Scientist: The target is a bacterial (2Fe-2S)-binding protein, and the starting design is a 93-residue minibinder.

Target: MFVAEKKLIHVTSTSDIPNTGFSFEVKNRKIALYMIKDKVYALDDRCTHMRIQMTKGFRNGDIIGCPVHGALFDIATGKVLQAPAYRDIPTFDVIVKNGEVYFDTDQIVDAPELKF

Starting design: SIVNYLRNFPKQLDRFKGMDLAQFFRDQIKNLREIIDDLRNGRKSEFDDDDVEYSREEIREAIREARKKAKEYDDYPEARETRRVLRELLDLQ

Predicted structure:
């Protein structure tokens, strides 16, 4: 139990994660949760253009695609599958206990406000 | 934009072989119903970024093309439902 870690937040239940991902926000950063079988993966929810949510995109198995330009990424690793023109999507760790997903907000360092 | 999303729809169906088509169409139904709900309630769609404005005719054509592509999969109830939801969206335009 992370009693001393006041930065750990409860996000959602694993049963509430849609096929196309569950989006939540920490420190002005959108993060997407995906399920592959019984495992939860966390990725940055913004496409390479930083404006469009990946959770509004397409999914085929372990692969997700940007809804606007169709870039493909591996859910488990964040790796771009149509390199080298694109960058990998950042990944994050999650803690799953009794079907509930927790996120350590210390993974999100202070960042300048993003402008598009 | 909504238009870019709708134009991407046919590309995904051609791009992947062995895709779970029922699930794919269920995912699109969810997105399309959110778009429709936002439009009916005067809310900004999460698909409407600060992209280029599209004419009414461009939006309608994108919907028709998506419906035409989904028709190729009419043996799936989810594809038939997707076409019906796309018709609802078309009627709002």

How does the design sit?

Colleague: Its first two helices lie across the target's strands and neighbouring loops. Binder residues Tyr5, Asn8, Gln12, Phe24 and Gln28 gather around the target's Phe58, while the binder's Glu34 and Glu46 form salt bridges with target Lys56. All structures and outcomes here are computed, not measured.

Scientist: What does changing the binder's glutamine 12 to phenylalanine do?

Colleague: Predicted binding is much stronger, and this becomes the running best. Gln12, in the first helix, touches only the target's Phe58. The ring also reaches Arg59, Asn60 and Leu72, probably burying more of that partly hydrophobic strand surface.

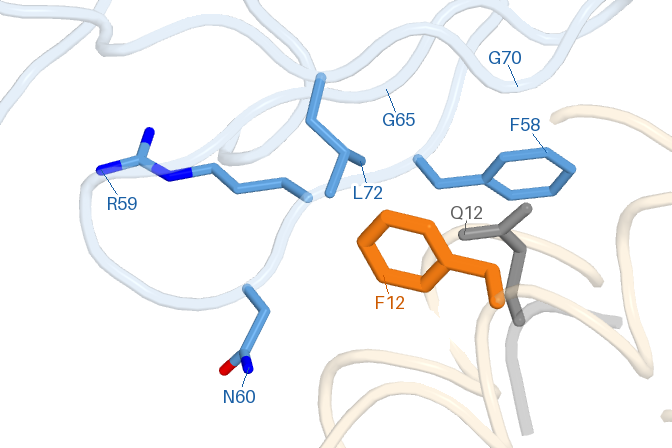
Glutamine 12 to phenylalanine near target Phe58, Arg59, Asn60 and Leu72, with the old side chain gray, the new one orange and target residues blue. Throughout, dashed lines are the polar contacts of just the one model drawn; only those that persist from model to model count as bonds in the text.

Scientist: What about asparagine 4 to phenylalanine, glutamate 34 to glutamine and phenylalanine 47 to valine together?

Colleague: The variant scores far below the running best, with no reliable placement. The original residues touch target Val68, pair with Lys56 and cover Pro67, respectively. Crowding, lost charge or the missing ring could each matter.

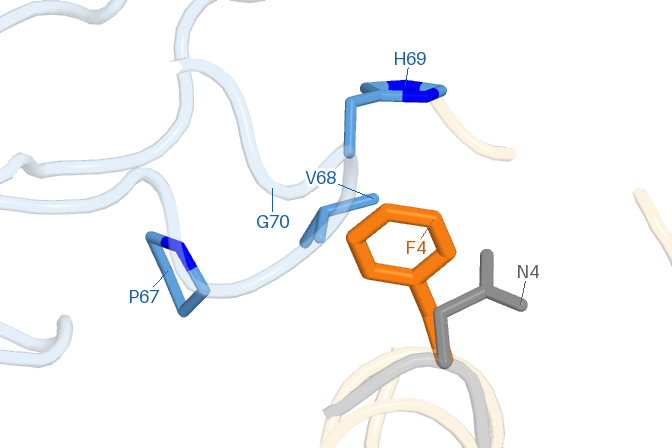
Asparagine 4 to phenylalanine, overlaid on the earlier pose, near target Pro67 and Val68.

Scientist: And methionine 19 to tyrosine, in the loop after the first helix?

Colleague: The modelled interface deteriorates sharply. Both side chains rest on target Asn60, but the binder's Phe9 loses its contact with target Phe58. The stiffer ring may displace neighbouring packing.

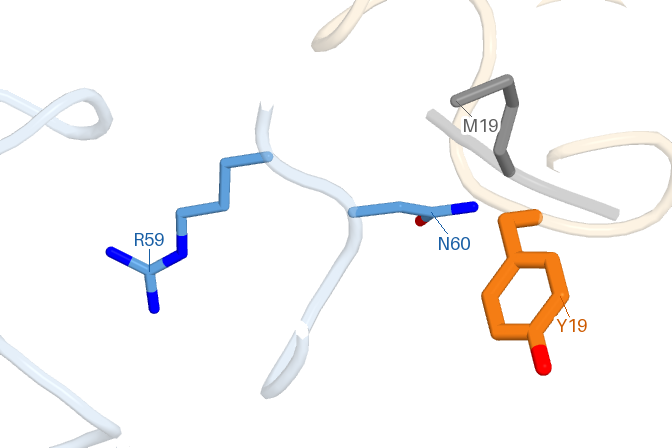
Methionine 19 to tyrosine beside target Arg59 and Asn60.

Scientist: Suppose we combine tyrosine 5 to lysine, phenylalanine 12 to glutamate and lysine 30 to arginine.

Colleague: It is predicted to bind far more weakly, and its position is uncertain. Lys30 only grazes target Thr20, whereas both rings lie against target Phe58. Charges probably suit that aromatic surface poorly, though the effects aren't separable.

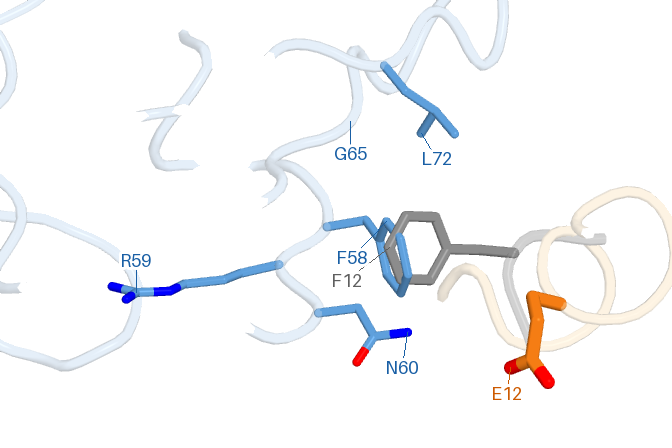
Phenylalanine 12 to glutamate near target Phe58, Asn60 and Leu72.

Scientist: How about asparagine 8 to serine, phenylalanine 24 to leucine and glutamate 46 to leucine?

Colleague: Predicted binding is much weaker, with no dependable pose. Asn8 and Phe24 flank target Phe58, Asn8 hydrogen-bonds to the backbone of target Val68, and Glu46 pairs with target Lys56. Smaller or uncharged replacements may give up too much collectively.

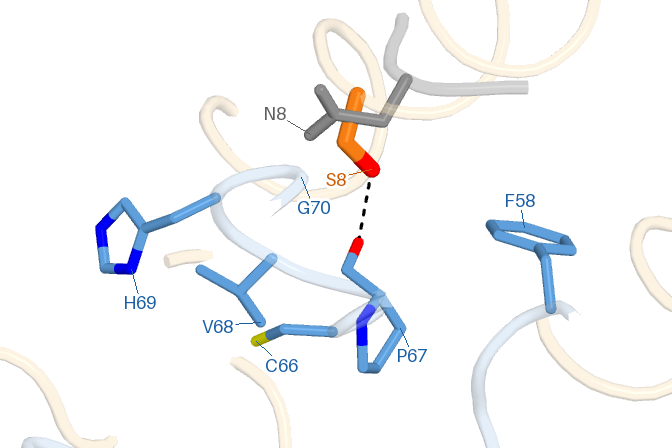
Asparagine 8 to serine near target Phe58, Pro67 and Val68.

Scientist: What happens with leucine 39 to isoleucine?

Colleague: It scores about level, so Leu39 stays. Neither side chain makes lasting contact with the target from this spot in the second helix.

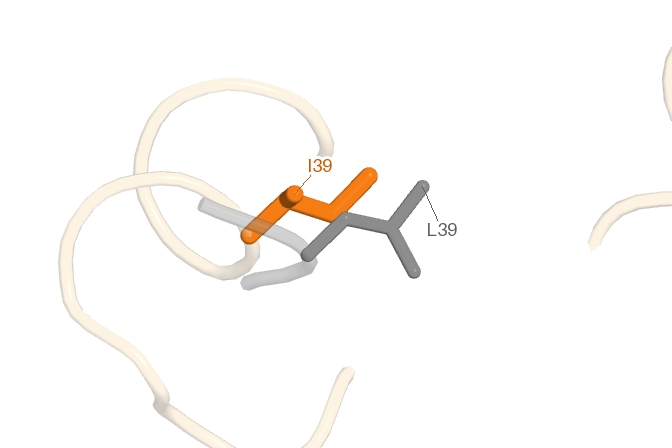
Leucine 39 to isoleucine, with no target residue close enough to draw.

Scientist: And phenylalanine 9 to asparagine?

Colleague: It scores far below the running best and cannot be placed confidently. Phe9 leans on target Phe58 from the first helix. A small amide probably cannot supply that packing, or support the binder's fold as well.

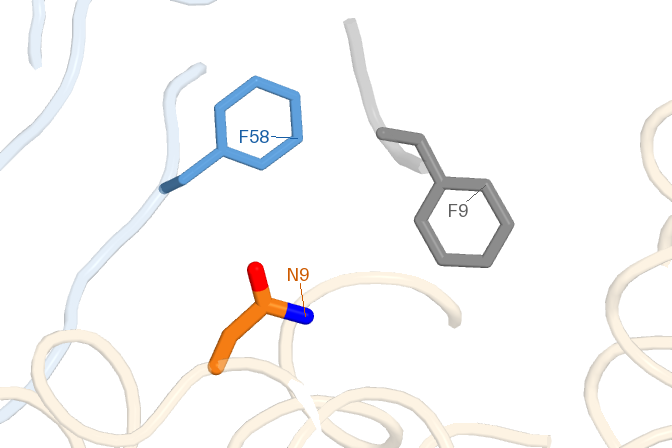
Phenylalanine 9 to asparagine, overlaid on the earlier pose, beside target Phe58.

Scientist: What does arginine 15 to lysine do?

Colleague: Predicted binding is essentially unchanged, and arginine stays. At the end of the first helix, Arg15 hydrogen-bonds to the target's Gly70 backbone. Lysine instead lies against Leu72 and hydrogen-bonds to Gln82, apparently an even trade.

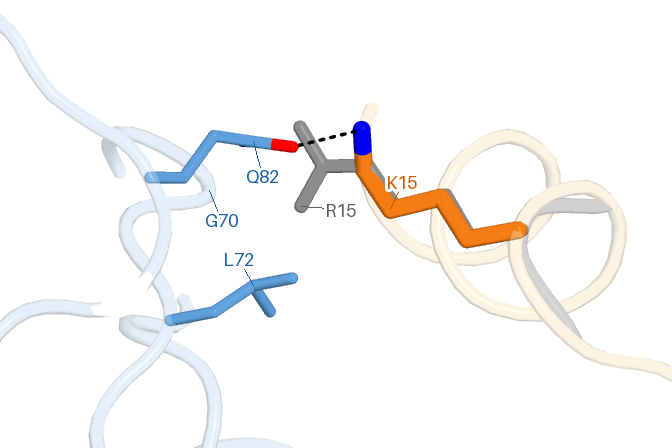
Arginine 15 to lysine near target Gly70, Leu72 and Gln82.

Scientist: Take arginine 15 to histidine, glutamate 34 to lysine and glutamate 46 to tyrosine.

Colleague: The modelled interface deteriorates greatly. His15 finds the same partners as lysine does, but both salt bridges to target Lys56 disappear. Tyr46 still touches it, while Lys34 loses contact. Charge reversal there is a plausible, unproven cause.

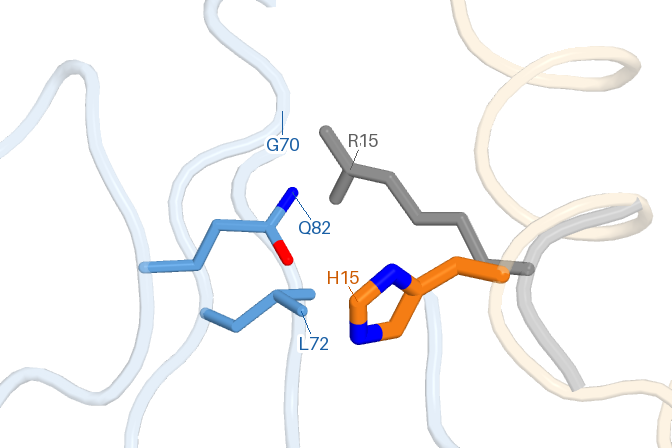
Arginine 15 to histidine near target Gly70, Leu72 and Gln82.

Scientist: What about proline 10 to valine, arginine 15 to lysine and glutamate 46 to valine?

Colleague: This variant is predicted to bind more tightly, and all three replacements enter the running best. Lys15 again trades target Gly70 for Leu72 and Gln82. Val46 gives up the salt bridge and just brushes target Ile52. Position 10 has no steady target contact either way, though removing proline might steady the first helix. The contacts don't identify the gain's source.

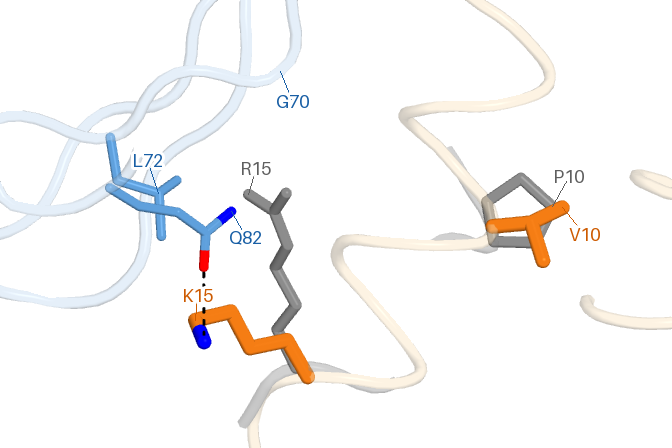
Arginine 15 to lysine and proline 10 to valine, with target Gly70, Leu72 and Gln82.

Scientist: And phenylalanine 12 to asparagine?

Colleague: Predicted binding is far weaker. Asn12 keeps target Phe58 but loses Arg59, Asn60 and Leu72. Like the original glutamine, it seems unable to cover the patch the ring spans.

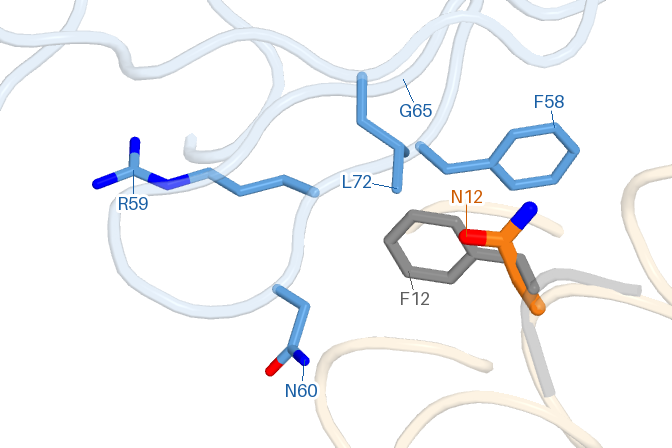
Phenylalanine 12 to asparagine near target Phe58, Arg59, Asn60 and Leu72.

Scientist: How do asparagine 4 to serine, glutamate 34 to lysine and aspartate 48 to tyrosine fare?

Colleague: Together they score far below the running best. Ser4 still touches target Val68, and loop position 48 remains without a steady partner. The clearest loss is Glu34's salt bridge to target Lys56, again suggestive but not isolated.

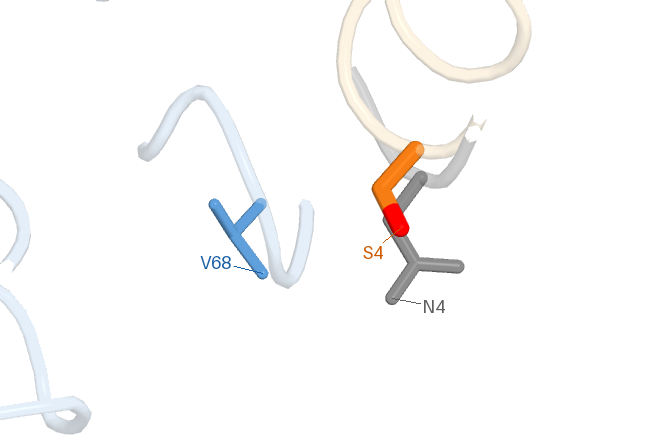
Asparagine 4 to serine beside target Val68.

Scientist: Consider phenylalanine 9 to tyrosine, phenylalanine 12 to leucine and glutamine 28 to glutamate.

Colleague: The variant is predicted to bind much more weakly, without a trustworthy pose. All three original residues contact target Phe58. An added hydroxyl, a lost ring and a new charge could each disturb that cluster.

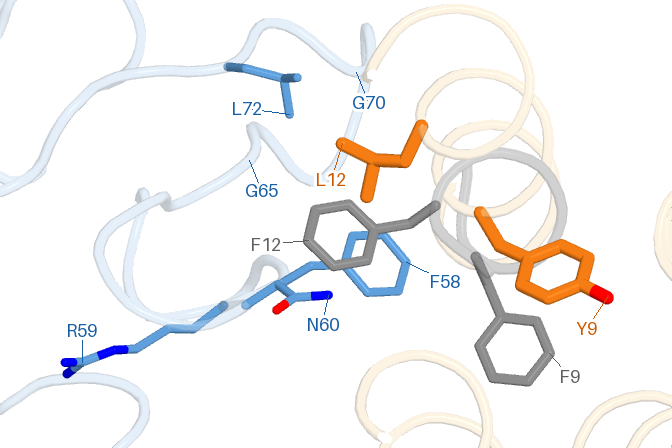
Phenylalanine 12 to leucine and phenylalanine 9 to tyrosine near target Phe58, Asn60 and Leu72.

Scientist: What about aspartate 27 to serine, in the second helix?

Colleague: Predicted binding is weaker. Asp27 hydrogen-bonds to target Asn19 and rests on Thr20. Serine, probably too short, only skims Thr20. A new contact between the binder's Phe47 and target Ile52 doesn't compensate.

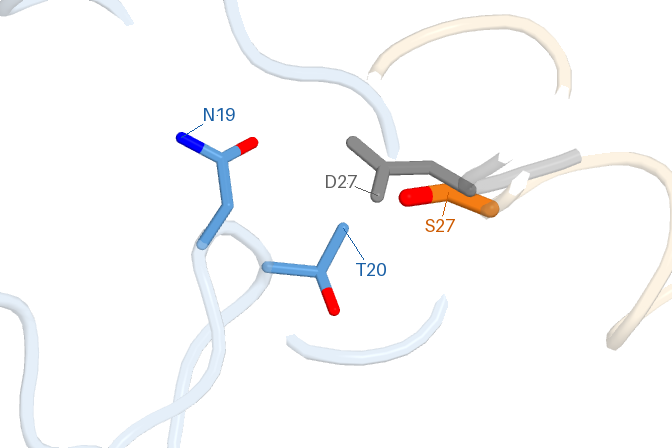
Aspartate 27 to serine beside target Asn19 and Thr20.

Scientist: And tyrosine 5 to valine?

Colleague: The modelled interface deteriorates markedly. Tyr5 spans the target's Phe58 and Pro67, but valine reaches only Pro67. Its branched shape also suits a helix less well.

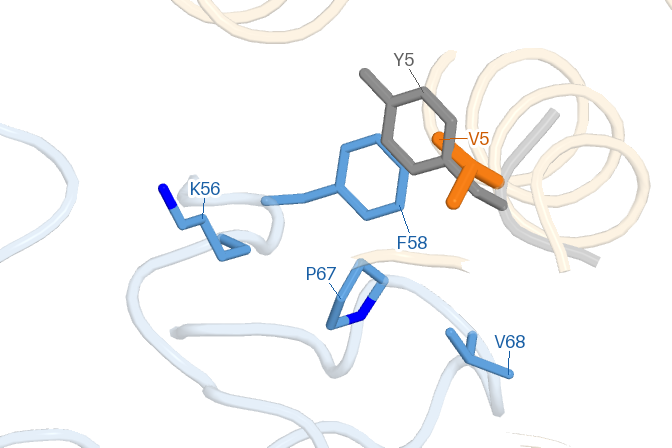
Tyrosine 5 to valine near target Phe58 and Pro67.

Scientist: What does lysine 44 to tyrosine do?

Colleague: It scores above the running best and is carried forward. Lys44, in a binder loop, sits near the target's positive Arg51. Tyrosine makes no steady contact, so relief of repulsion is the likely benefit. The binder's Asn31 also gains a hydrogen bond to the target's Gly57 backbone.

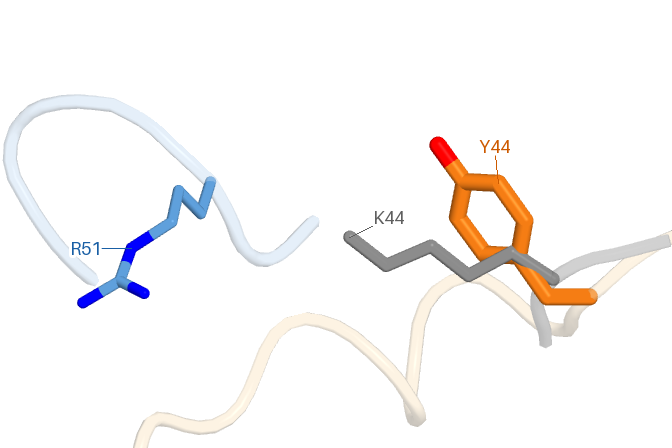
Lysine 44 to tyrosine near target Arg51.

Scientist: How about tyrosine 5 to glutamate?

Colleague: Predicted binding is much weaker, and no convincing pose emerges. A carboxylate is presumably costly to bury where the ring meets target Phe58 and Pro67.

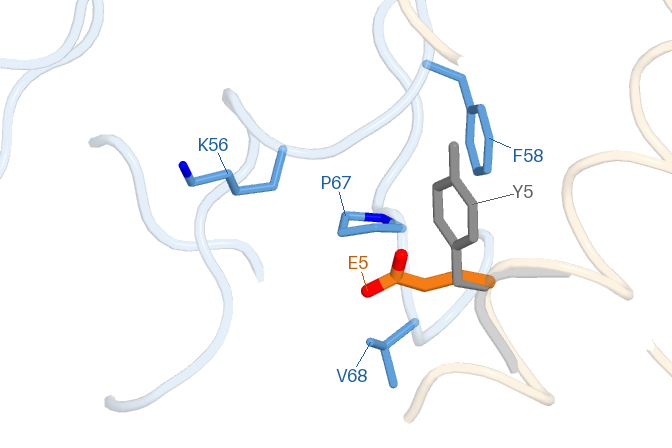
Tyrosine 5 to glutamate, overlaid on the earlier pose, near target Phe58 and Pro67.

Scientist: And tyrosine 5 to leucine?

Colleague: It is predicted to bind more weakly, though the drop is smaller than with valine or glutamate. Leucine keeps both target partners, Phe58 and Pro67, so the contacts alone don't explain it. A flat ring may fit more closely.

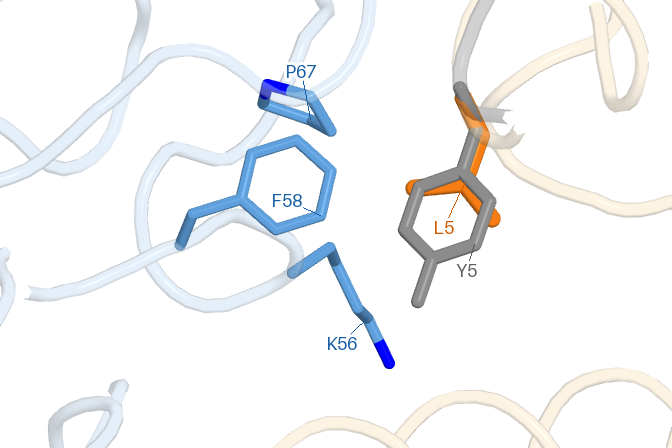
Tyrosine 5 to leucine near target Phe58 and Pro67.

Scientist: What happens with phenylalanine 24 to methionine?

Colleague: It scores below the running best. This second-helix side chain moves from target Phe58 to Asn60. The binder's Met19 gains a backbone hydrogen bond to Asn60, but its Phe47 loses target Val68. Ring against ring seems the better arrangement.

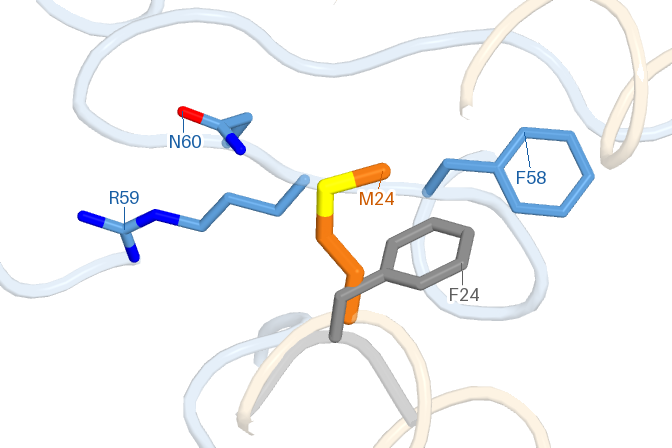
Phenylalanine 24 to methionine near target Phe58 and Asn60.

Scientist: Which design is best overall?

Colleague: The one carrying Val10, Phe12, Lys15, Tyr44 and Val46. It is predicted to bind far more tightly than the start, with a confidently modelled interface.

Final design: SIVNYLRNFVKFLDKFKGMDLAQFFRDQIKNLREIIDDLRNGRYSVFDDDDVEYSREEIREAIREARKKAKEYDDYPEARETRRVLRELLDLQ

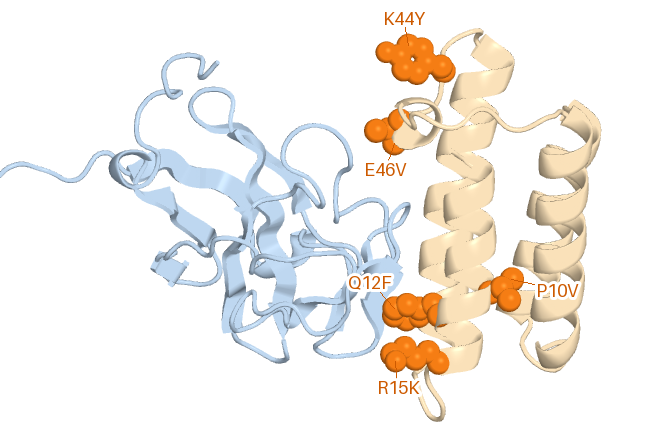
The final complex, with the target pale blue, the binder pale orange and side chains differing from the start as orange spheres.

Scientist: So what does this target want from a binder?

Colleague: The predictions favor aromatic rings around the target's Phe58: tyrosine at binder position 5 and phenylalanine at 9, 12 and 24, with Phe12 extending to target Leu72. At the edges, they favor binder Asp27 for target Asn19, and Met19 over tyrosine against target Asn60. Binder position 15 accepts arginine or lysine. Glu34 opposite target Lys56 looks worth keeping, although it is never changed alone, while the salt bridge from binder position 46 appears dispensable. Avoid small, polar or charged replacements for the central rings, and a positive side chain facing the target's Arg51.